# Antibody Fv designs against a Streptomyces fibronectin type-III domain

The target is a fibronectin type-III domain-containing protein from Streptomyces.

Target sequence: MTVSWDPKDPGDTVTTGYREGGCSGPSTADGPCFVRASGPLLTGNSFTFRSAPGRTVYFRVYAENAAHQKTGSAILTITT

Starting Fv, numbered sequentially along each chain: VH: QITLKESGPTLVKPTQTLTLTCTFSGFSLDYDFVEVSWIRQPPGKALEWLASIWSSDDKYYNPSLKSRLTVTKDTSKNQVVLTMTNMDPVDTATYYCARSGFDPEVYWGQGTLVTVSS VL: DIQMTQSPSSLSTSVGDRVTITCRASQDIQKFLAWYQQKPGKAPKLLIYDAKFLASGVASRFSGSGSGTDFTFTISSLQPEDVATYFCQQGFDLPLTFGQGTKLEIK

Predicted complex (target, then binder):
Amino acid sequence: MTVSWDPKDPGDTVTTGYREGGCSGPSTADGPCFVRASGPLLTGNSFTFRSAPGRTVYFRVYAENAAHQKTGSAILTITT
Amino acid sequence: QITLKESGPTLVKPTQTLTLTCTFSGFSLDYDFVEVSWIRQPPGKALEWLASIWSSDDKYYNPSLKSRLTVTKDTSKNQVVLTMTNMDPVDTATYYCARSGFDPEVYWGQGTLVTVSS
Amino acid sequence: DIQMTQSPSSLSTSVGDRVTITCRASQDIQKFLAWYQQKPGKAPKLLIYDAKFLASGVASRFSGSGSGTDFTFTISSLQPEDVATYFCQQGFDLPLTFGQGTKLEIK
């Protein structure tokens, strides 16, 4: 399965990459989101992953800067 | 249910290489967003993160110990292996493996005490 | 490396009392802080993640707050089973680092 997001603005010099994370539900009002400090730093605008079939996944992409500060996207609901 | 268990020698002599195996069930390293970490705790002291391996086979090591550590996985056996070279009495600790996934929960093994002495 | 400093290092108080433990990060870690409970001879147990959210099955008397560099962990009414060491862990950047711990006892 491949998830894609909009590429960063051409003038954006602060985003060094992206991290993937998961959420408890389809909205931050439905529960928290989680992202880990380690893991592959994605430099493109897509991610291919393998998940157990028949699951609902609440996916979030975090833009990360050189200071490792993370800013999350809107939550994407994915049915595997 | 997710479970992890550490196995390996409980007594190691100085300079020897320690090999620990984390055997787990209830999850698979075939899926993305899964991470297994090794953490140790000297008696009465703070926890220290050692290494992590991801389902993608990406590996991360504590810089203070990176020359001594190797982490590998065998997804078909549900195992992660830690190797730590040149053991010293200061490395005496309880060694844990732990799983982090797509959810915020962290599942720990029971730990194994490794004593390094002559 | 991000250093995590806890206060106090130990605390002795009575059943029913409110307990407060603080954790300070050596740099801004946003909200990426966890609180763990560890009883003697046992693996750590996650209580709080992302500074304020309870892990699954954790009693509501436990709570957390803070962001940036200063974080607080609270037990609203101490129970006998809460005797343990408590420590924070930052999940912001590698290497992952832990506080030294606060040993909590009942007098």

All structures and outcomes here are computed from predicted binding interfaces, not measured.

## Design 1

Heavy S28→P / heavy S100→R. Heavy S28, in CDR-H1, has no stable target contact, while heavy S100, in CDR-H3, rests against target R36.

The pair scores above the start and becomes the working design. Heavy R100 keeps the contact with target R36, adds a backbone hydrogen bond to it and reaches target F34. Heavy P28 stays off the target. The longer side chain plausibly covers more surface, though proline could also help by stiffening CDR-H1.

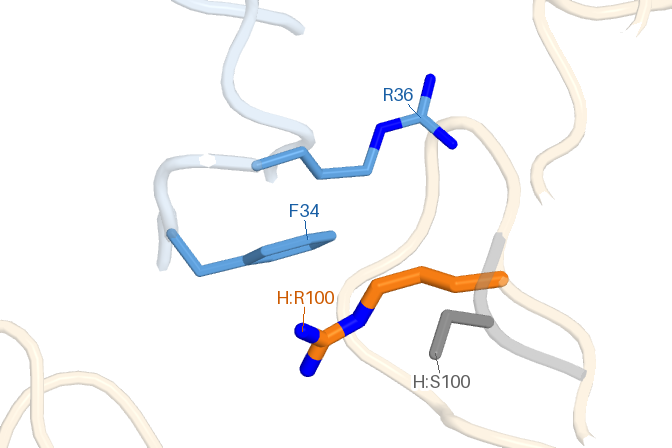
Heavy S100→R beside target F34 and R36, with the old side chain gray, the new one orange and target residues blue. Here and below, any dashes link polar atoms that lie close in one sampled model; the text counts only contacts that most of the models share.

## Design 2

Light L94→I / light L96→R. Both CDR-L3 leucines touch target S38, and light L94 also meets target A37.

This ranks worse than the working design and is dropped. Light I94 loses target A37, light R96 only grazes target S38, and heavy W54 loses its hydrogen bond to that serine's backbone. Leucines may fit this short target loop better than a β-branched or long, charged side chain.

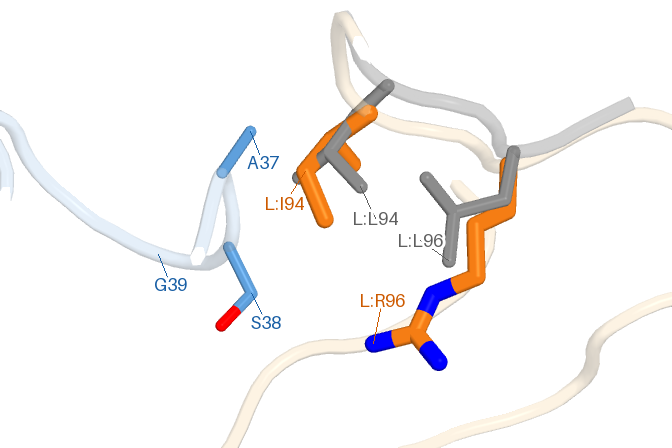
Light L94→I / light L96→R with target A37, S38 and G39.

## Design 3

Heavy W54→Q / light F32→E. Heavy W54, in CDR-H2, covers target R36, S38, G39 and P40 and hydrogen-bonds to the S38 backbone. Light F32, in CDR-L1, contacts target V35, Y62 and K70.

The result scores below the working design, and neither change is kept. Heavy Q54 makes only glancing contacts. Light E32 forms a salt bridge with target K70 but loses target Y62. The new charge pair apparently cannot replace the surface that the aromatic rings bury.

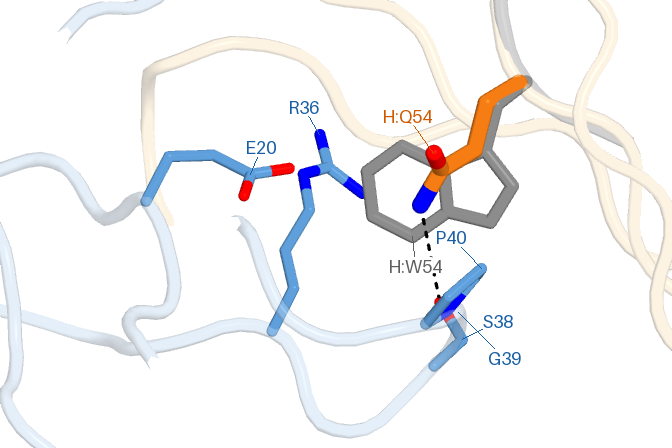
Heavy W54→Q with target E20, R36, S38, G39 and P40.

## Design 4

Heavy D32→I / heavy P104→E. Heavy D32, in CDR-H1, hydrogen-bonds to target R50 and S51 and forms a salt bridge with target R55. Heavy P104, in CDR-H3, lies against target G22, C23, S24 and F34.

It ranks worse, so the working design stands. Heavy I32 trades the polar network for contact with target F47 and F49. Heavy E104 pairs with target R36 but retains only F34 from the proline's patch. Either loss could outweigh the gains.

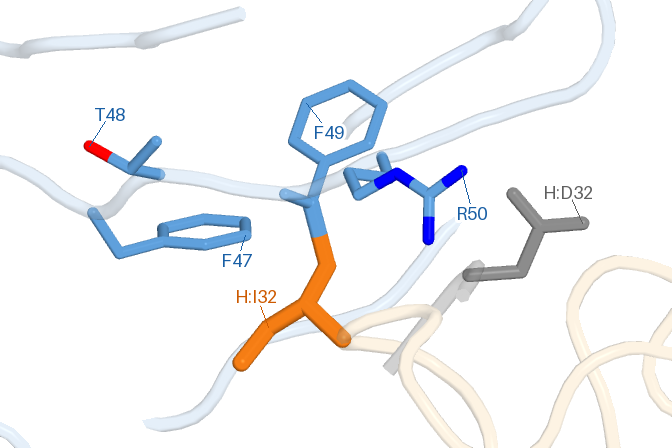
Heavy D32→I with target F47, T48, F49 and R50, the old binder laid onto the new pose.

## Design 5

Heavy Y60→R / heavy G101→R. Heavy Y60, in CDR-H2, lies along target S38, G39 and P40. The backbone of heavy G101, in CDR-H3, hydrogen-bonds to target R36.

The arginine pair scores below the working design and is discarded. Heavy R60 keeps only target S38 from its patch, and heavy R101 loses the backbone bond. Heavy R60, R100 and R101 now sit near target R19, R36 and R55, respectively, making charge repulsion a likely cause.

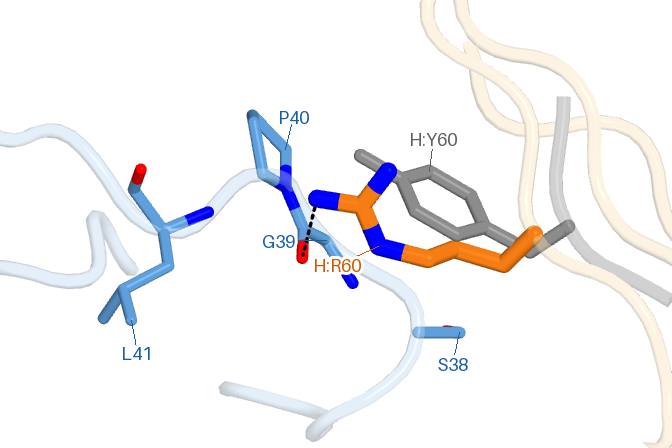
Heavy Y60→R with target S38, G39, P40 and L41.

## Design 6

Heavy Y60→F / heavy R100→H. The tyrosine touches target S38, G39 and P40. The arginine contacts target F34 and R36, with a backbone hydrogen bond to the latter.

The ranking is about level, and the working design stays. Both replacements preserve the packing, suggesting that the tyrosine hydroxyl and the arginine's charge are dispensable here. Backbone hydrogen bonds to target R36 disappear, perhaps offset by a new salt bridge to it from heavy E35.

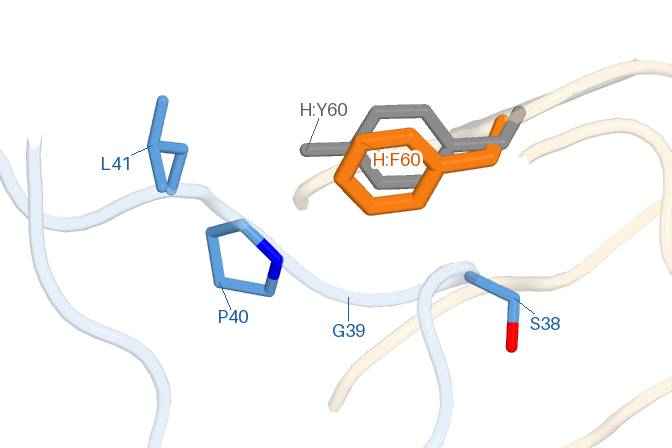
Heavy Y60→F with target S38, G39, P40 and L41.

## Design 7

Heavy E35→D / light K31→Y. Heavy E35, in CDR-H1, hydrogen-bonds to target S38. Light K31, in CDR-L1, sits near the similarly charged target R60.

This ranks better, and both changes enter the working design. Heavy D35 keeps the hydrogen bond while settling against target R36 in a salt bridge. Light Y31 makes no lasting contact but removes the positive charge near target R60. A better-placed carboxylate, reduced repulsion or both may account for the gain.

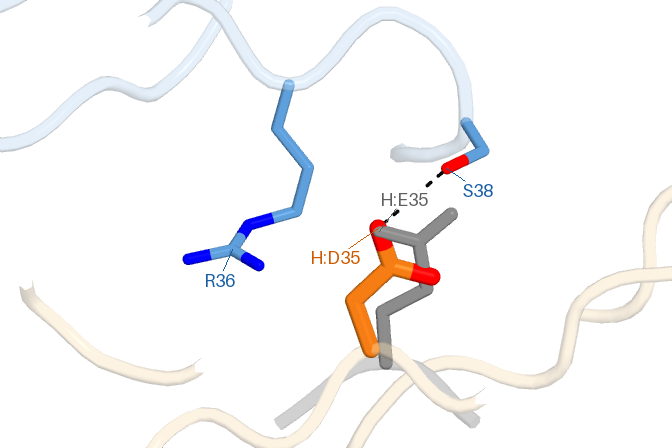
Heavy E35→D with target R36 and S38.

## Design 8

Heavy Y31→F / heavy S52→D. Heavy Y31, in CDR-H1, touches target R50 and shares a backbone hydrogen bond with target S51. Heavy S52, in CDR-H2, only brushes target S38.

The design scores far below the working design and is dropped. Heavy F31 contacts target R50, S51 and A52 without the backbone bond. Heavy D52 gains a hydrogen bond to target S38 as heavy D35 loses its own. The aspartates may compete for that serine, although the altered CDR-H1 contact could matter as much.

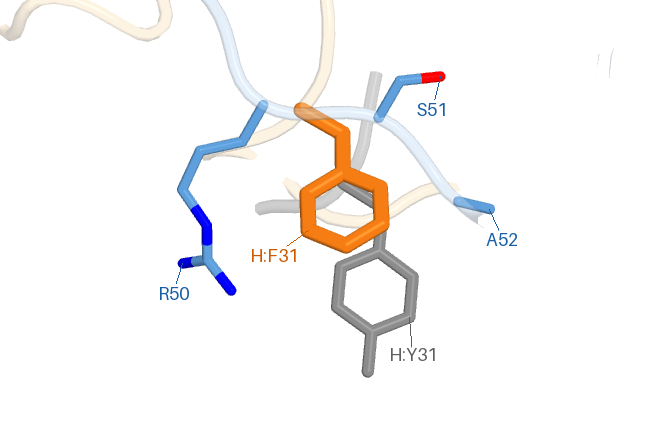
Heavy Y31→F with target R50, S51 and A52.

## Design 9

Heavy F33→E / light F53→Y. Heavy F33, in CDR-H1, meets target E20, F47 and F49. Light F53, in CDR-L2, rests on target P32.

This roughly ties with the working design and is not adopted. Heavy E33 keeps target F49 and gains a backbone hydrogen bond with target R50, while heavy D32 gains a bond to the target A52 backbone. Light Y53 still touches target P32. The added hydrogen bonds may balance the lost packing.

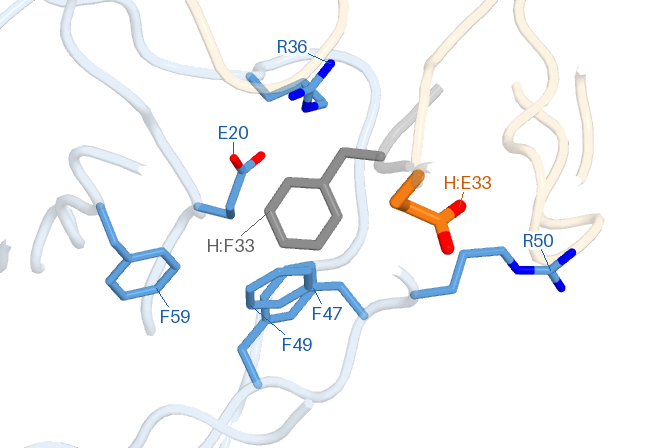
Heavy F33→E with target E20, R36, F47, F49, R50 and F59.

## Design 10

Heavy Y31→F / heavy W54→L. The tyrosine contacts target R50 and bonds through its backbone to target S51. The tryptophan now spans target R36, P40 and F47.

Together they rank far worse and are set aside. Heavy F31 again loses the backbone bond, and heavy L54 reaches only target R36. Heavy R100 and G101 also lose their backbone bonds to that arginine. Leucine is probably too small to stand in for the indole, but heavy Y31→F, shared with design 8, is also suspect.

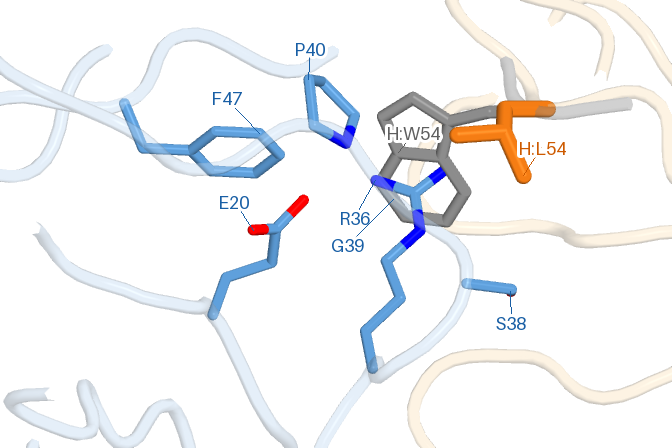
Heavy W54→L with target E20, R36, S38, G39, P40 and F47.

## Design 11

Heavy R100→Y / light Q30→N. Heavy R100 touches target F34 and makes a backbone hydrogen bond to target R36. Light Q30, in CDR-L1, lies against target Q69 and K70 and hydrogen-bonds to the K70 backbone.

The pair scores far below the working design, which is retained. The prediction yields no reliable placement of the antibody, so there are no new contacts to explain the drop.

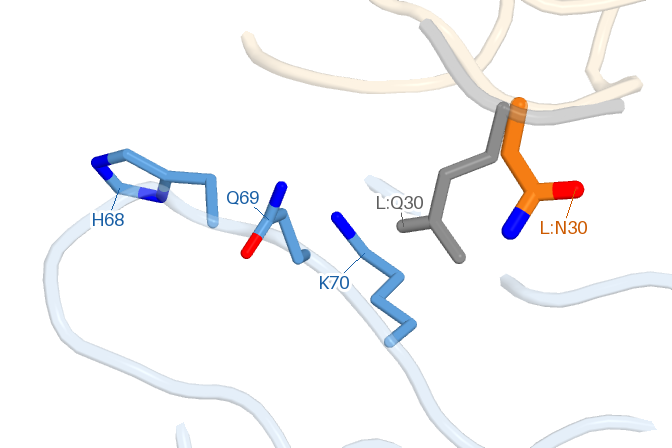
Light Q30→N with target H68, Q69 and K70.

## Design 12

Heavy R100→Y / heavy D103→W. Within CDR-H3, the arginine engages target F34 and R36, while the aspartate only skims target C23 and F34.

This combination ranks worse and is not kept. Heavy Y100 touches target F34 and R36 without the backbone bond, and heavy W103 reaches target V57. Heavy D35 loses its packing against target R36 and its hydrogen bond to target S38. The added bulk may shift the antibody away from these central contacts.

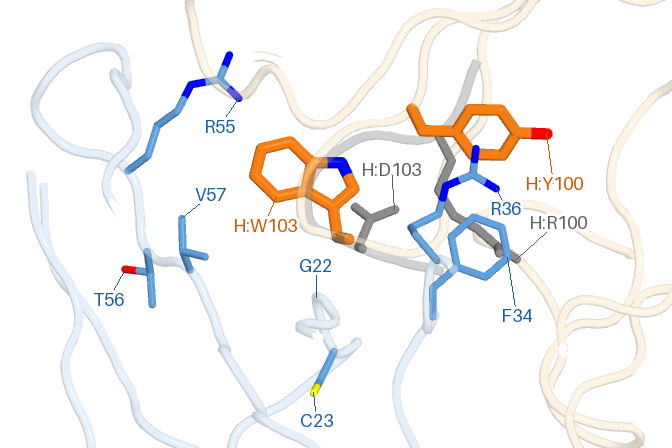
Heavy R100→Y / heavy D103→W with target G22, C23, F34, R36, R55, T56 and V57.

## Design 13

Light G91→M / light F92→N. In CDR-L3, the glycine has faint contact with target V35 and A37. The phenylalanine covers target H68 and Q69, and its backbone hydrogen-bonds to target K70.

The result ranks far worse, leaving the working design in place. Light M91 adds no firm contact. Light N92 gains another hydrogen bond to target K70 but gives up H68 and Q69, and light D93 loses its bond to target H68. Losing the ring is a plausible cause, though replacing glycine may also strain the loop.

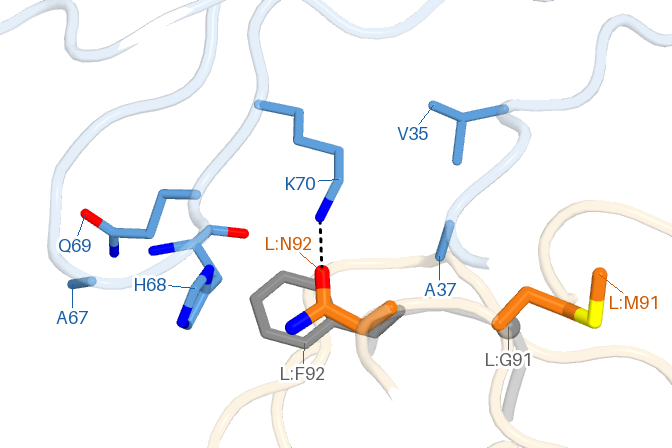
Light G91→M / light F92→N with target V35, A37, A67, H68, Q69 and K70.

## Design 14

Heavy F33→L / light F53→I. Heavy F33 sits against target E20, F47 and F49, and light F53 against target P32.

This scores above the working design and replaces it. Both new side chains keep the same partners, and heavy P104 now also reaches target P32. Smaller aliphatic groups may let the surfaces settle closer, but the contacts change too little to explain the gain clearly.

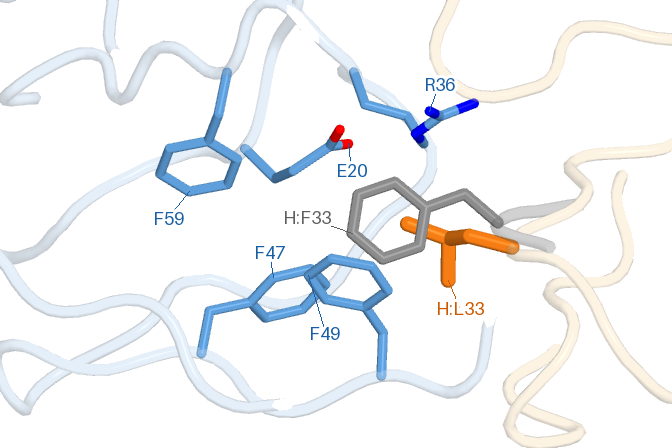
Heavy F33→L with target E20, R36, F47, F49 and F59.

## Design 15

Heavy V34→D / heavy P104→G. Heavy V34, in CDR-H1, has no persistent target contact. Heavy P104 nestles against target C23, S24, P32, C33 and F34.

The pair ranks worse and is dropped. Heavy G104 only skims the proline's patch, and heavy D34 scarcely reaches target R36. Heavy D30 gains a salt bridge with target R55, but heavy D35 and R100 lose contacts with target R36. Lost proline packing would fit both this result and design 4, although a charge at heavy 34 may also disturb CDR-H1.

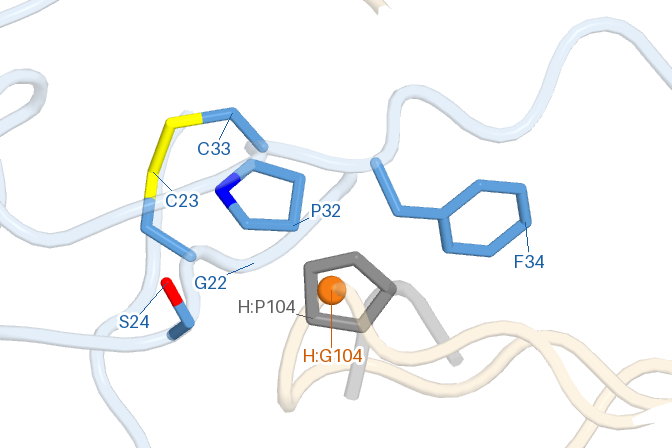
Heavy P104→G with target G22, C23, S24, P32, C33 and F34.

## Final design

Design 14 is the best overall, ranking far better than the start with a confidently predicted interface. It carries heavy S28→P / F33→L / E35→D / S100→R and light K31→Y / F53→I.

Final sequence: VH: QITLKESGPTLVKPTQTLTLTCTFSGFPLDYDLVDVSWIRQPPGKALEWLASIWSSDDKYYNPSLKSRLTVTKDTSKNQVVLTMTNMDPVDTATYYCARRGFDPEVYWGQGTLVTVSS VL: DIQMTQSPSSLSTSVGDRVTITCRASQDIQYFLAWYQQKPGKAPKLLIYDAKILASGVASRFSGSGSGTDFTFTISSLQPEDVATYFCQQGFDLPLTFGQGTKLEIK

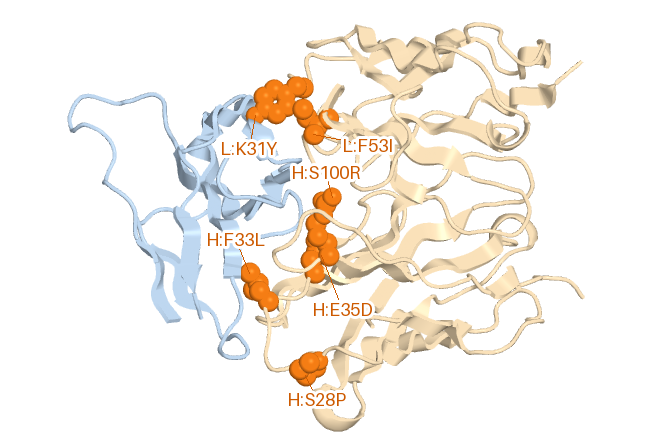
The final complex, with the target pale blue, the binder pale orange and side chains that differ from the start as orange spheres.

## What this target wants

Because the changes come in pairs, preferences at single positions remain inferences.

Around target R36 and S38, the predictions favor aspartate at heavy 35, backbone hydrogen bonds from heavy R100 and G101, and broad aromatic cover from heavy W54. Heavy 60 accepts tyrosine or phenylalanine. Heavy 100 tolerates histidine, whereas both designs with tyrosine there rank worse.

Further out, they favor heavy P104 against target C23 and F34, with heavy Y31 and D32 along the target loop from R50 to R55. Medium-sized aliphatic side chains do best at heavy 33 and light 53, although these positions appear tolerant. Near target H68, Q69 and K70, the preferred set is light Q30, F32 and F92, while leucines at light 94 and 96 suit the target loop around S38.

The predictions disfavor extra positive charge near target R19, R55 and R60, and possibly a second acid beside target S38. They also weigh against trading a well-seated ring at heavy 54, heavy 104, light 32 or light 92 for a smaller or polar side chain, even when it brings a new hydrogen bond or salt bridge.